The target is a reactive intermediate/imine deaminase from Actinomycetes, and the binder is a 73-residue minibinder.

Target sequence: MSQVAPAHPGQARHPYSPVRETETGLVFVAGQLGIADGRIVEGGIAAETKQAFANLRARLGAVGLDPRSLVKITVYLTSMADRNEMDAIYEDALPHPLPARTCIAVAELPYGARIEIDAIGVRDGT

Starting binder sequence: MSLAEEFRANFQEAVDDGLEFNEAIAEAVRRLREKHGEDIFPLNGSPDYMSPDEAEILQAIIEVIEEHEAANQ

Modelled complex:
């Protein structure tokens, strides 16, 4: 069977870095979805927000950081009607001082997600 | 030994070696990547979306962080 469906060049494993750190200590974390066990978690915006922040904390942990390093978060929602419920979880997930934030509604997110968050941190930031 | 169990063993060894909590997590991940290859848990130039191995390690990291936060409350 020399299946002539070899690995395609256009199917690169990952077209971006989950975490990218610059020489100056800026740390960029790719958008995190509320995914556990390979799927969007059940439970709506509250469950997805909790999981997205857990994933963000784990990505930071893998490079020796925690949410105190964050200076900017961008929150993408598929409905602004979810903002208040998301905010309650957001406030509990982050230490003070809180990072700067952008929160917007978008047409859709991958896999039918309700929320995606990306973040910028600074290593050795206070 | 599962990847999650290996992560926890590496984490405990790093803590026992005197590393601070955040440093111990990063060191535990580094040791997994050294043993199994960088694609087991991508940091730069990673595979497609999250593999089962990456998901298992990520979940273990989440659990260790949650345990730590609970103990400090």

Every structure and every outcome described here is a model's prediction; none of it has been measured in an experiment.

## p.Pro47Phe

Residue 47 sits in the binder's long loop, between helix 2 and helix 3. In the starting design, which is the first running best, Pro47 only grazes the target's Arg13 and His14. This substitution puts a large aromatic ring there.

The predicted affinity is essentially unchanged, so the running best stays as it is. Phe47 does find a partner, resting against the target's Pro15. One more nonpolar contact at the edge of the loop seems to add little, perhaps because the ring stays largely exposed to water.

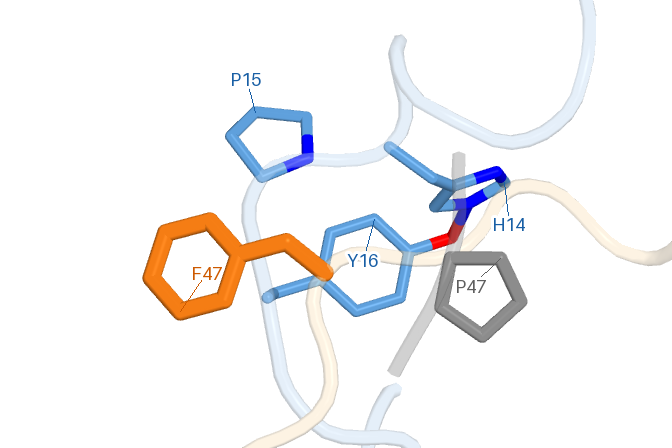
p.Pro47Phe, with the old side chain in gray, the new one in orange and the target's His14, Pro15 and Tyr16 in blue. Each close-up shows one of several predicted models, with close polar atoms joined by dashes; the text follows the consensus of the predictions, so the two can differ.

## p.Ala9Glu/p.Glu13Ala/p.Ile40Val

Two of these substitutions are in helix 1, where Ala9 and Glu13 have no steady contact with the target. The third is in the loop, where Ile40 has none either. Together they move a negative charge along helix 1 and trim one nonpolar side chain.

The variant is expected to perform about as well as the running best, which is kept. None of the three new residues gains a steady target contact. Binder Ile62, in helix 3, loses its packing on the target's Ala58, with no visible penalty overall. A likely reason for the flat result is that all three positions lie away from the interface.

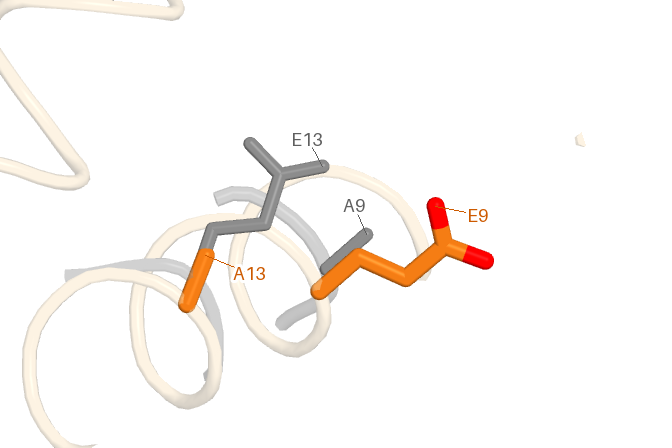
p.Ala9Glu and p.Glu13Ala in helix 1, with no target residue close enough to be drawn.

## p.Asn44Lys/p.Ile65Met

Asn44, in the loop, lightly touches the target's Ser17, Pro18, Val19 and Arg20. Ile65, in helix 3, packs against the target's Arg57. The variant makes the first residue positively charged and swaps the second for a more flexible nonpolar one.

Predicted affinity is lower, and the running best does not change. Met65 still packs on Arg57, while Lys44 keeps only light contact with Ser17 and Pro18. Binder Tyr49 gains packing on the target's Gln11, which evidently does not compensate. Lysine's positive charge near Arg20 may be unwelcome, but the two substitutions were not separated.

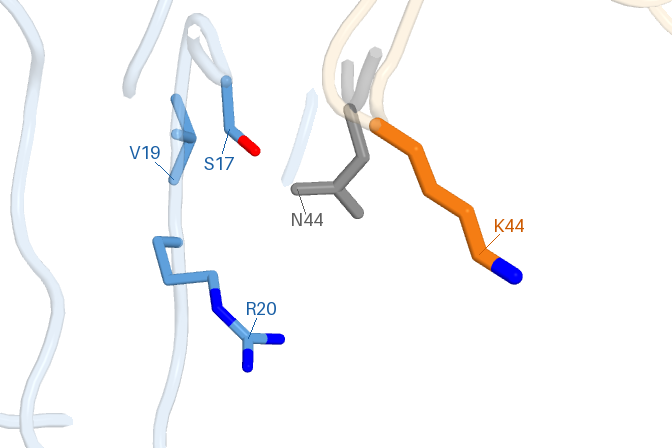
p.Asn44Lys beside the target's Ser17, Val19 and Arg20.

## p.Leu58Tyr/p.Glu69Gln

Both positions are in helix 3. Leu58 packs on the target's Ala58 and Arg59, and Glu69 forms a salt bridge with the target's Arg57. The variant replaces the leucine with a bulkier, partly polar ring and removes the glutamate's charge.

This is expected to hurt badly, and the running best is retained. The model no longer settles on a reliable placement for the binder, so the new contacts cannot be read. Neutral glutamine cannot form a salt bridge with Arg57, and tyrosine may be too large for leucine's place. Either change, or both, could be responsible.

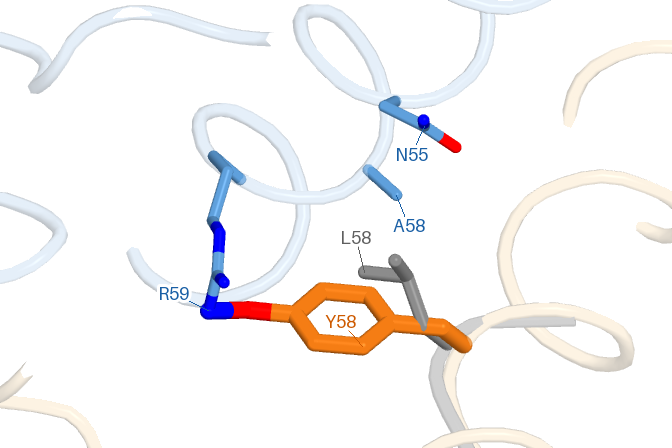
p.Leu58Tyr near the target's Asn55, Ala58 and Arg59.

## p.Gly45Pro

Gly45 is a loop residue that lightly touches the target's Ser17. Here the most flexible amino acid gives way to the most rigid.

Predicted affinity falls sharply, and the variant is dropped. As with the previous one, the binder has no dependable predicted position, so there are no new contacts to interpret. The loop probably needs a backbone shape at this point that proline cannot easily adopt.

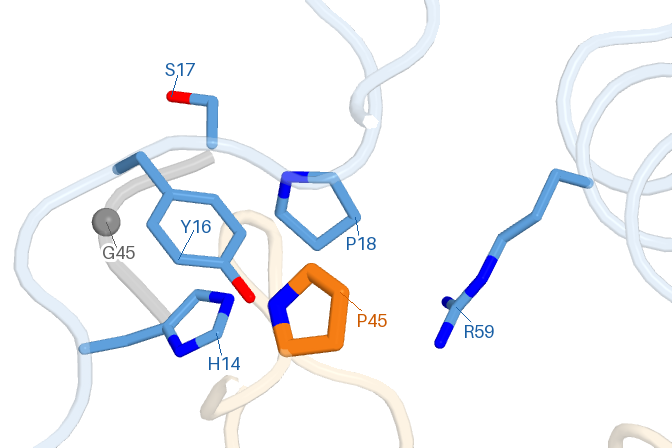
p.Gly45Pro, laid onto the earlier design's position, with the target's His14, Tyr16, Ser17, Pro18 and Arg59.

## p.Ala9Glu/p.Ala55Asp

The helix 1 substitution at position 9 returns, now paired with one near the start of helix 3. Neither Ala9 nor Ala55 has a steady target contact in the running best.

This pair is expected to help: predicted affinity is higher, and the variant becomes the new running best. Glu9 still reaches nothing on the target. The side chain of Asp55 hydrogen-bonds to the backbone of the target's Asp37 and Gly38, and binder Pro42 now packs on the target's Pro18. Asp55 also sits close to the like-charged Asp37, a possible cost. The new polar contact offers a plausible reason for the gain, although position 55 was not tested alone.

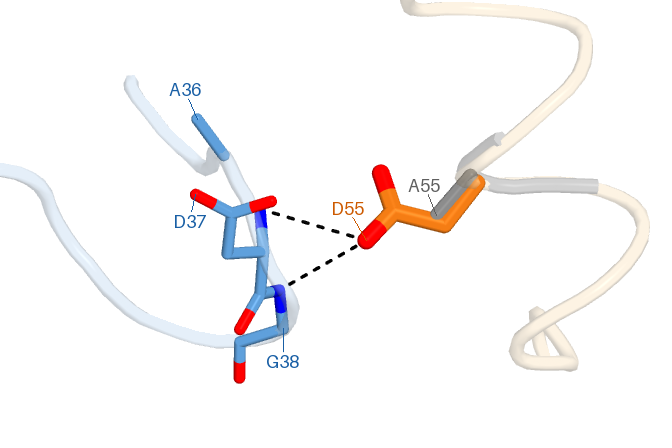
p.Ala55Asp beside the target's Ala36, Asp37 and Gly38.

## p.Glu54Pro

Glu54, next to the new aspartate in helix 3, forms a salt bridge with the target's Arg59. Proline has no charge with which to replace it.

The predicted affinity barely moves, and the running best stays in place. Pro54 has no steady target contact, and the whole binder shifts a little. The backbone hydrogen bond from Gly45 to the target's Ser17 disappears, while Asn44 now packs on Arg20 and Met50 on Arg13. These new contacts may offset the lost salt bridge.

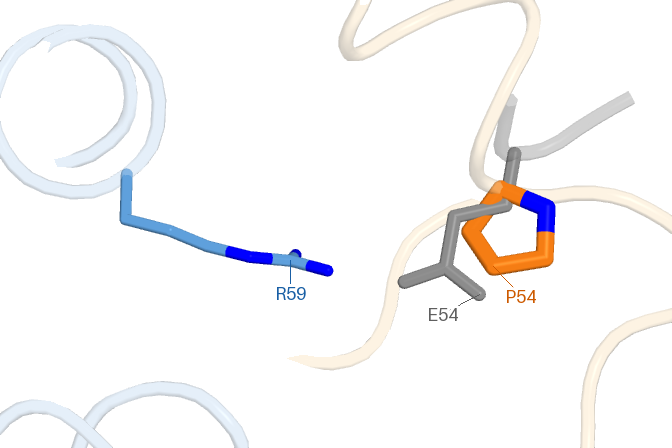
p.Glu54Pro facing the target's Arg59.

## p.Glu54Asp

This variant tests the same position, again starting from Glu54 and its salt bridge with the target's Arg59. Aspartate keeps the negative charge on a shorter side chain.

Once more the prediction shows no real difference, so nothing is carried forward. Asp54 keeps the salt bridge with Arg59, though Gly45's backbone hydrogen bond to Ser17 is lost. Retaining the charge probably explains why the contact survives the shortening.

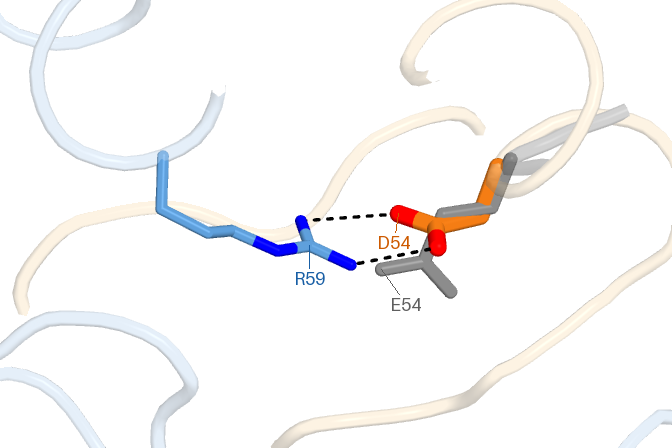
p.Glu54Asp facing the target's Arg59.

## p.Leu43Arg

Leu43, in the loop, brushes the target's Ser17, Pro18, Val19, Ala62 and Val63 without settling firmly on any of them. The substitution exchanges this nonpolar side chain for a long, positively charged one.

Predicted affinity is higher, making this the new running best, on top of Glu9 and Asp55. Arg43 forms a hydrogen bond to Ser17 through its backbone, and binder Asn44 gains one to the same residue. In exchange, Pro42 loses its packing on Pro18 and Gly45 its backbone hydrogen bond to Ser17. The contacts do not fully explain the gain, since none of them involves arginine's charge.

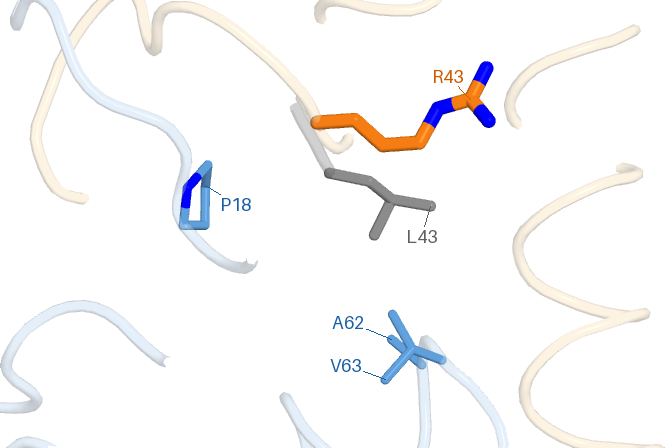
p.Leu43Arg near the target's Pro18, Ala62 and Val63.

## p.Tyr49Phe/p.Asp55Gln/p.Ile61Leu

Tyr49, in the loop, hydrogen-bonds through its side chain to the backbone of the target's Leu33 and packs on Leu33, Ile35 and Tyr111. In helix 3, Asp55 hydrogen-bonds to the backbone of Asp37 and Gly38, and Ile61 packs on the target's Ala58.

The combination is expected to hurt, and the running best holds. Phe49 keeps only its packing on Ile35. Gln55 retains the hydrogen bonds to the Asp37 and Gly38 backbone and also packs on Asp37, while Leu61 still packs on Ala58. Elsewhere, binder Phe41, Leu58 and Ile62 lose packing on the target's Ala62, Asn55 and Ala58 respectively. Phenylalanine lacks tyrosine's hydroxyl, which likely accounts for the lost hydrogen bond at Leu33, but the overall drop cannot be pinned on one substitution.

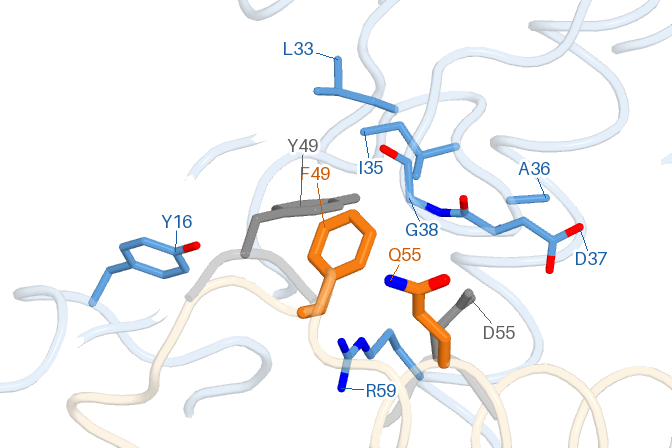
p.Tyr49Phe and p.Asp55Gln with the target's Tyr16, Leu33, Ile35, Ala36, Asp37, Gly38 and Arg59.

## p.Ser46Trp

Ser46 is a small loop residue whose backbone hydrogen-bonds with the backbone of the target's His14. The variant installs the largest side chain available.

Predicted affinity is lower, so the serine stays. Trp46 touches Ala12, Arg13, His14 and Tyr16, but only lightly, and the backbone pairing with His14 is gone. The bulky ring system probably does not fit where the loop runs close to the target.

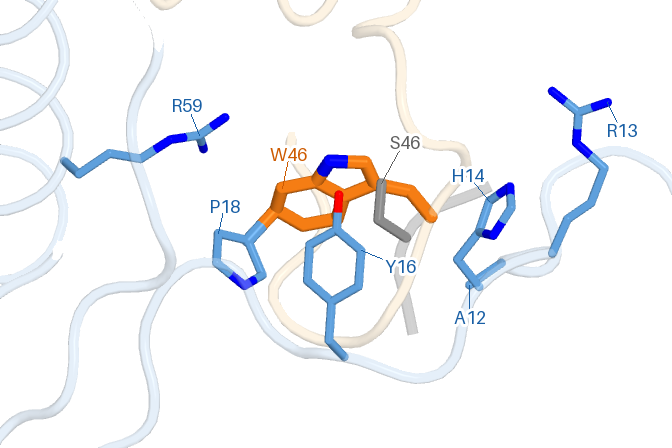
p.Ser46Trp among the target's Ala12, Arg13, His14, Tyr16, Pro18 and Arg59.

## p.Ala26Arg/p.Ile61Ala

Ala26, in helix 2, packs on the target's Val63. Ile61, in helix 3, packs on the target's Ala58. One substitution adds length and positive charge, and the other cuts a nonpolar side chain short.

Predicted affinity is much lower, and the running best is unchanged. Arg26 packs on Val63 and Gly64, and its backbone pairs with that of Gly61, but it also lies close to the target's like-charged Arg123. Ala61 only skims Ala58. Charge repulsion and lost nonpolar contact are both reasonable suspects, and the pair does not tell them apart.

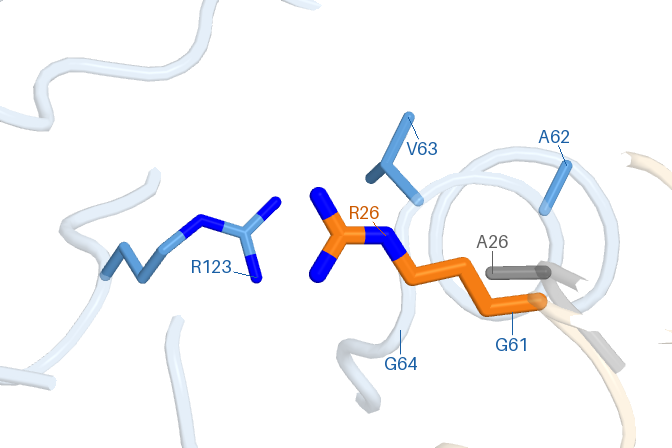
p.Ala26Arg with the target's Gly61, Ala62, Val63, Gly64 and Arg123.

## p.Val29Glu

Val29, in helix 2, packs on the target's Ala62. This single substitution places a negative charge at that nonpolar contact.

It is expected to hurt severely, so valine is kept. Glu29 hardly meets Ala62, and the hydrogen bonds from Arg43 and Asn44 to Ser17 vanish as well. A charged side chain gains little beside alanine and would give up favorable contact with water, a likely reason for the drop.

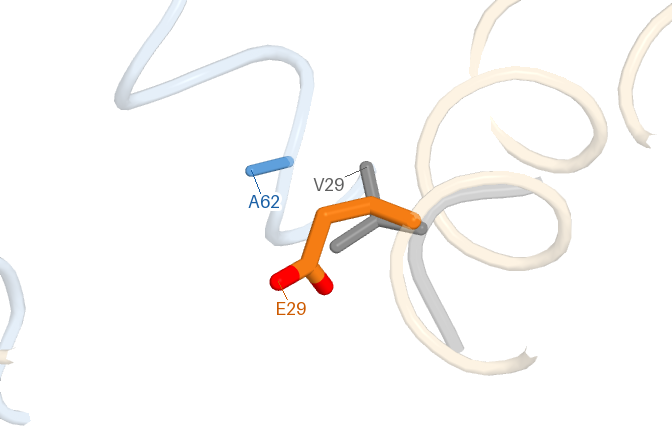
p.Val29Glu beside the target's Ala62.

## p.Ala26His/p.Glu54Tyr

Two familiar positions change together. Ala26 packs on the target's Val63 from helix 2, and Glu54 forms its salt bridge with the target's Arg59 from helix 3.

Predicted affinity drops by a large margin, leaving the running best as it was. His26 packs on Val63 and Gly64, and Tyr54 both hydrogen-bonds to and packs on Arg59, so neither site is empty. Gly45 regains its backbone hydrogen bond to Ser17, but Arg43 and Asn44 lose theirs, and Leu58 no longer packs on Asn55. Histidine, like arginine before it, may simply be too large and polar for alanine's place, although each arrived with a partner.

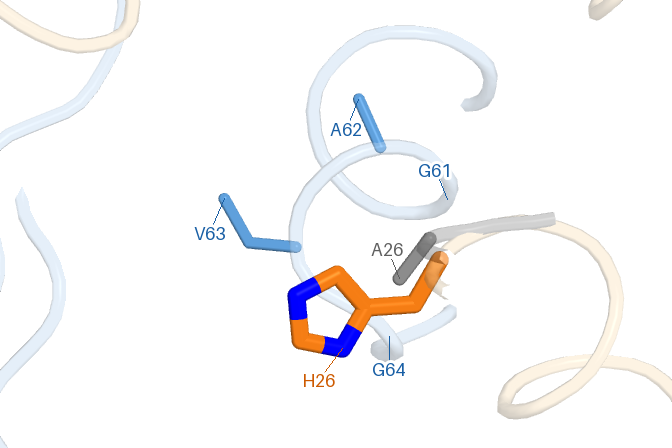
p.Ala26His with the target's Gly61, Ala62, Val63 and Gly64.

## p.Ser46Asn/p.Pro47Ile/p.Ile61Val

Ser46 pairs with the target's His14 backbone to backbone, Pro47 grazes Arg13 and His14, and Ile61 packs on Ala58. The replacements are all moderate in size.

The variant is expected to hurt, and it is not carried forward. Asn46 makes only slight contact with His14, Pro15 and Tyr16, and Ile47 does the same with His14 and Tyr16. Val61 continues to pack on Ala58. Arg43 loses its backbone hydrogen bond to Ser17. As with tryptophan at position 46, the pairing with His14 is lost, which may contribute to the decline.

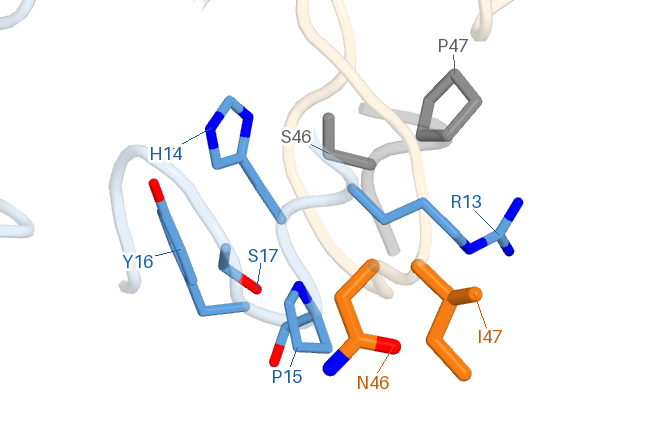
p.Ser46Asn and p.Pro47Ile, with the old binder laid onto the new position, near the target's Arg13, His14, Pro15, Tyr16 and Ser17.

## p.Glu54Met/p.Ile62Leu

Both residues are in helix 3. Glu54 holds the salt bridge with the target's Arg59, and Ile62 packs on the target's Ala54, Asn55 and Ala58. The variant removes the charge and reshapes a nonpolar side chain without changing its size much.

Predicted affinity is far lower, and the running best remains. Met54 only brushes Arg59, Leu62 packs on Ala54 alone, and Leu58 loses its packing on Asn55. The reduced nonpolar contact may matter here, but the two substitutions cannot be judged separately.

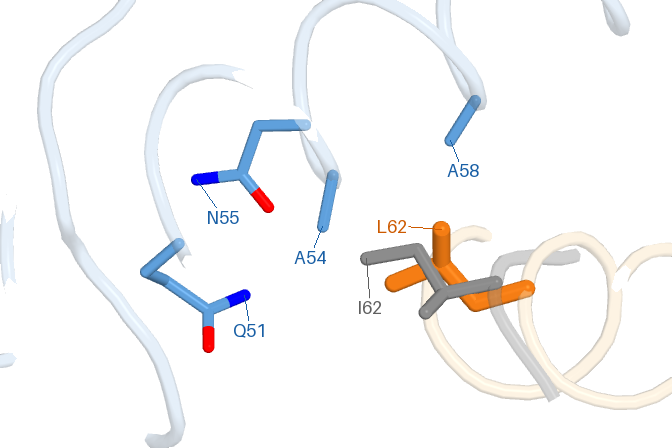
p.Ile62Leu with the target's Gln51, Ala54, Asn55 and Ala58.

## p.Asn44Asp/p.Met50Phe/p.Glu66Asp

Asn44 hydrogen-bonds to the target's Ser17, and Met50, also in the loop, just reaches Ile35. Glu66, in helix 3, has no steady target contact. The variant adds a negative charge at 44, an aromatic ring at 50 and a shorter acid at 66.

The set is expected to help, and with higher predicted affinity it becomes the running best. Asp44 now hydrogen-bonds to the target's Arg13 through its backbone. Neither Phe50 nor Asp66 has a steady target contact, and Leu58 loses its packing on Asn55. A negative charge near Arg13 is a plausible benefit, but the contacts do not show which substitution matters most.

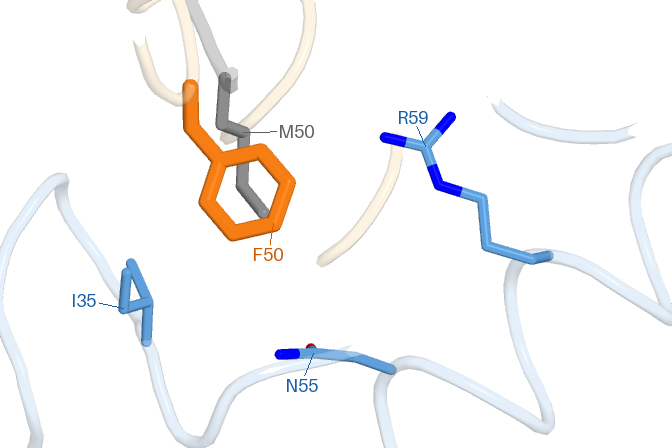
p.Met50Phe near the target's Ile35, Asn55 and Arg59.

## The final design

The overall best is this last running best. It carries p.Ala9Glu/p.Leu43Arg/p.Asn44Asp/p.Met50Phe/p.Ala55Asp/p.Glu66Asp, and its predicted affinity is far higher than the starting design's.

Final binder sequence: MSLAEEFRENFQEAVDDGLEFNEAIAEAVRRLREKHGEDIFPRDGSPDYFSPDEDEILQAIIEVIDEHEAANQ

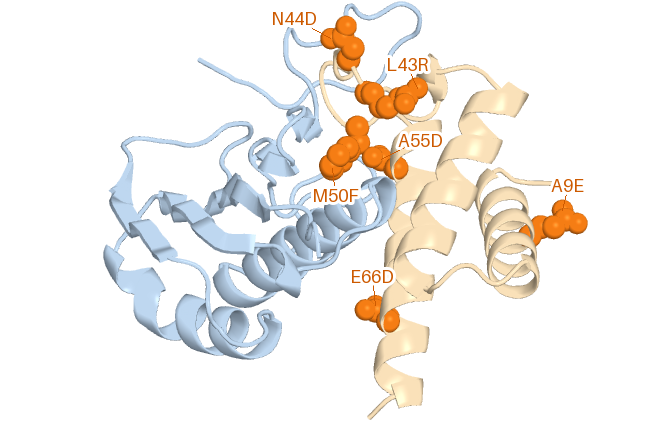
The whole final complex, with the target in pale blue, the binder in pale orange and the side chains that differ from the start as orange spheres.

## What this target wants from a binder

The predictions favor two helices with nonpolar faces, joined by a loop that lies close to the target.

In helix 2, position 26 favors a small residue against the target's Val63; arginine and histidine both came with large predicted losses, each alongside another substitution. Position 29 needs a nonpolar side chain against Ala62, and glutamate there is clearly unfavorable on its own. Asn22, hydrogen-bonded to Asp66, and Ile25, packed on Gly61, are part of the interface but were never varied.

In helix 3, Leu58, Ile61, Ile62 and Ile65 supply nonpolar contact around the target's Ala54, Ala58, Arg57 and Arg59. No variant that altered them improved the prediction, though all carried other substitutions too. Acids suit the arginines: Glu69 pairs with Arg57 and Glu54 with Arg59. Position 54 looks forgiving, however, since aspartate and even proline changed little. An aspartate at 55, reaching the backbone near Gly38, appeared in a variant that gained.

In the loop, the predictions favor glycine at 45 and serine at 46, where backbone contacts with Tyr16 and His14 leave little room for bulk or rigidity. Arginine at 43 helped by itself. Aspartate at 44 came with a gain and lysine with a loss, both in company. Tyr49 is best left alone until it is tested singly, while position 47 tolerates phenylalanine without benefit.

What to avoid, then, is charge against Ala62, large polar groups at 26, proline at 45 and bulk at 46.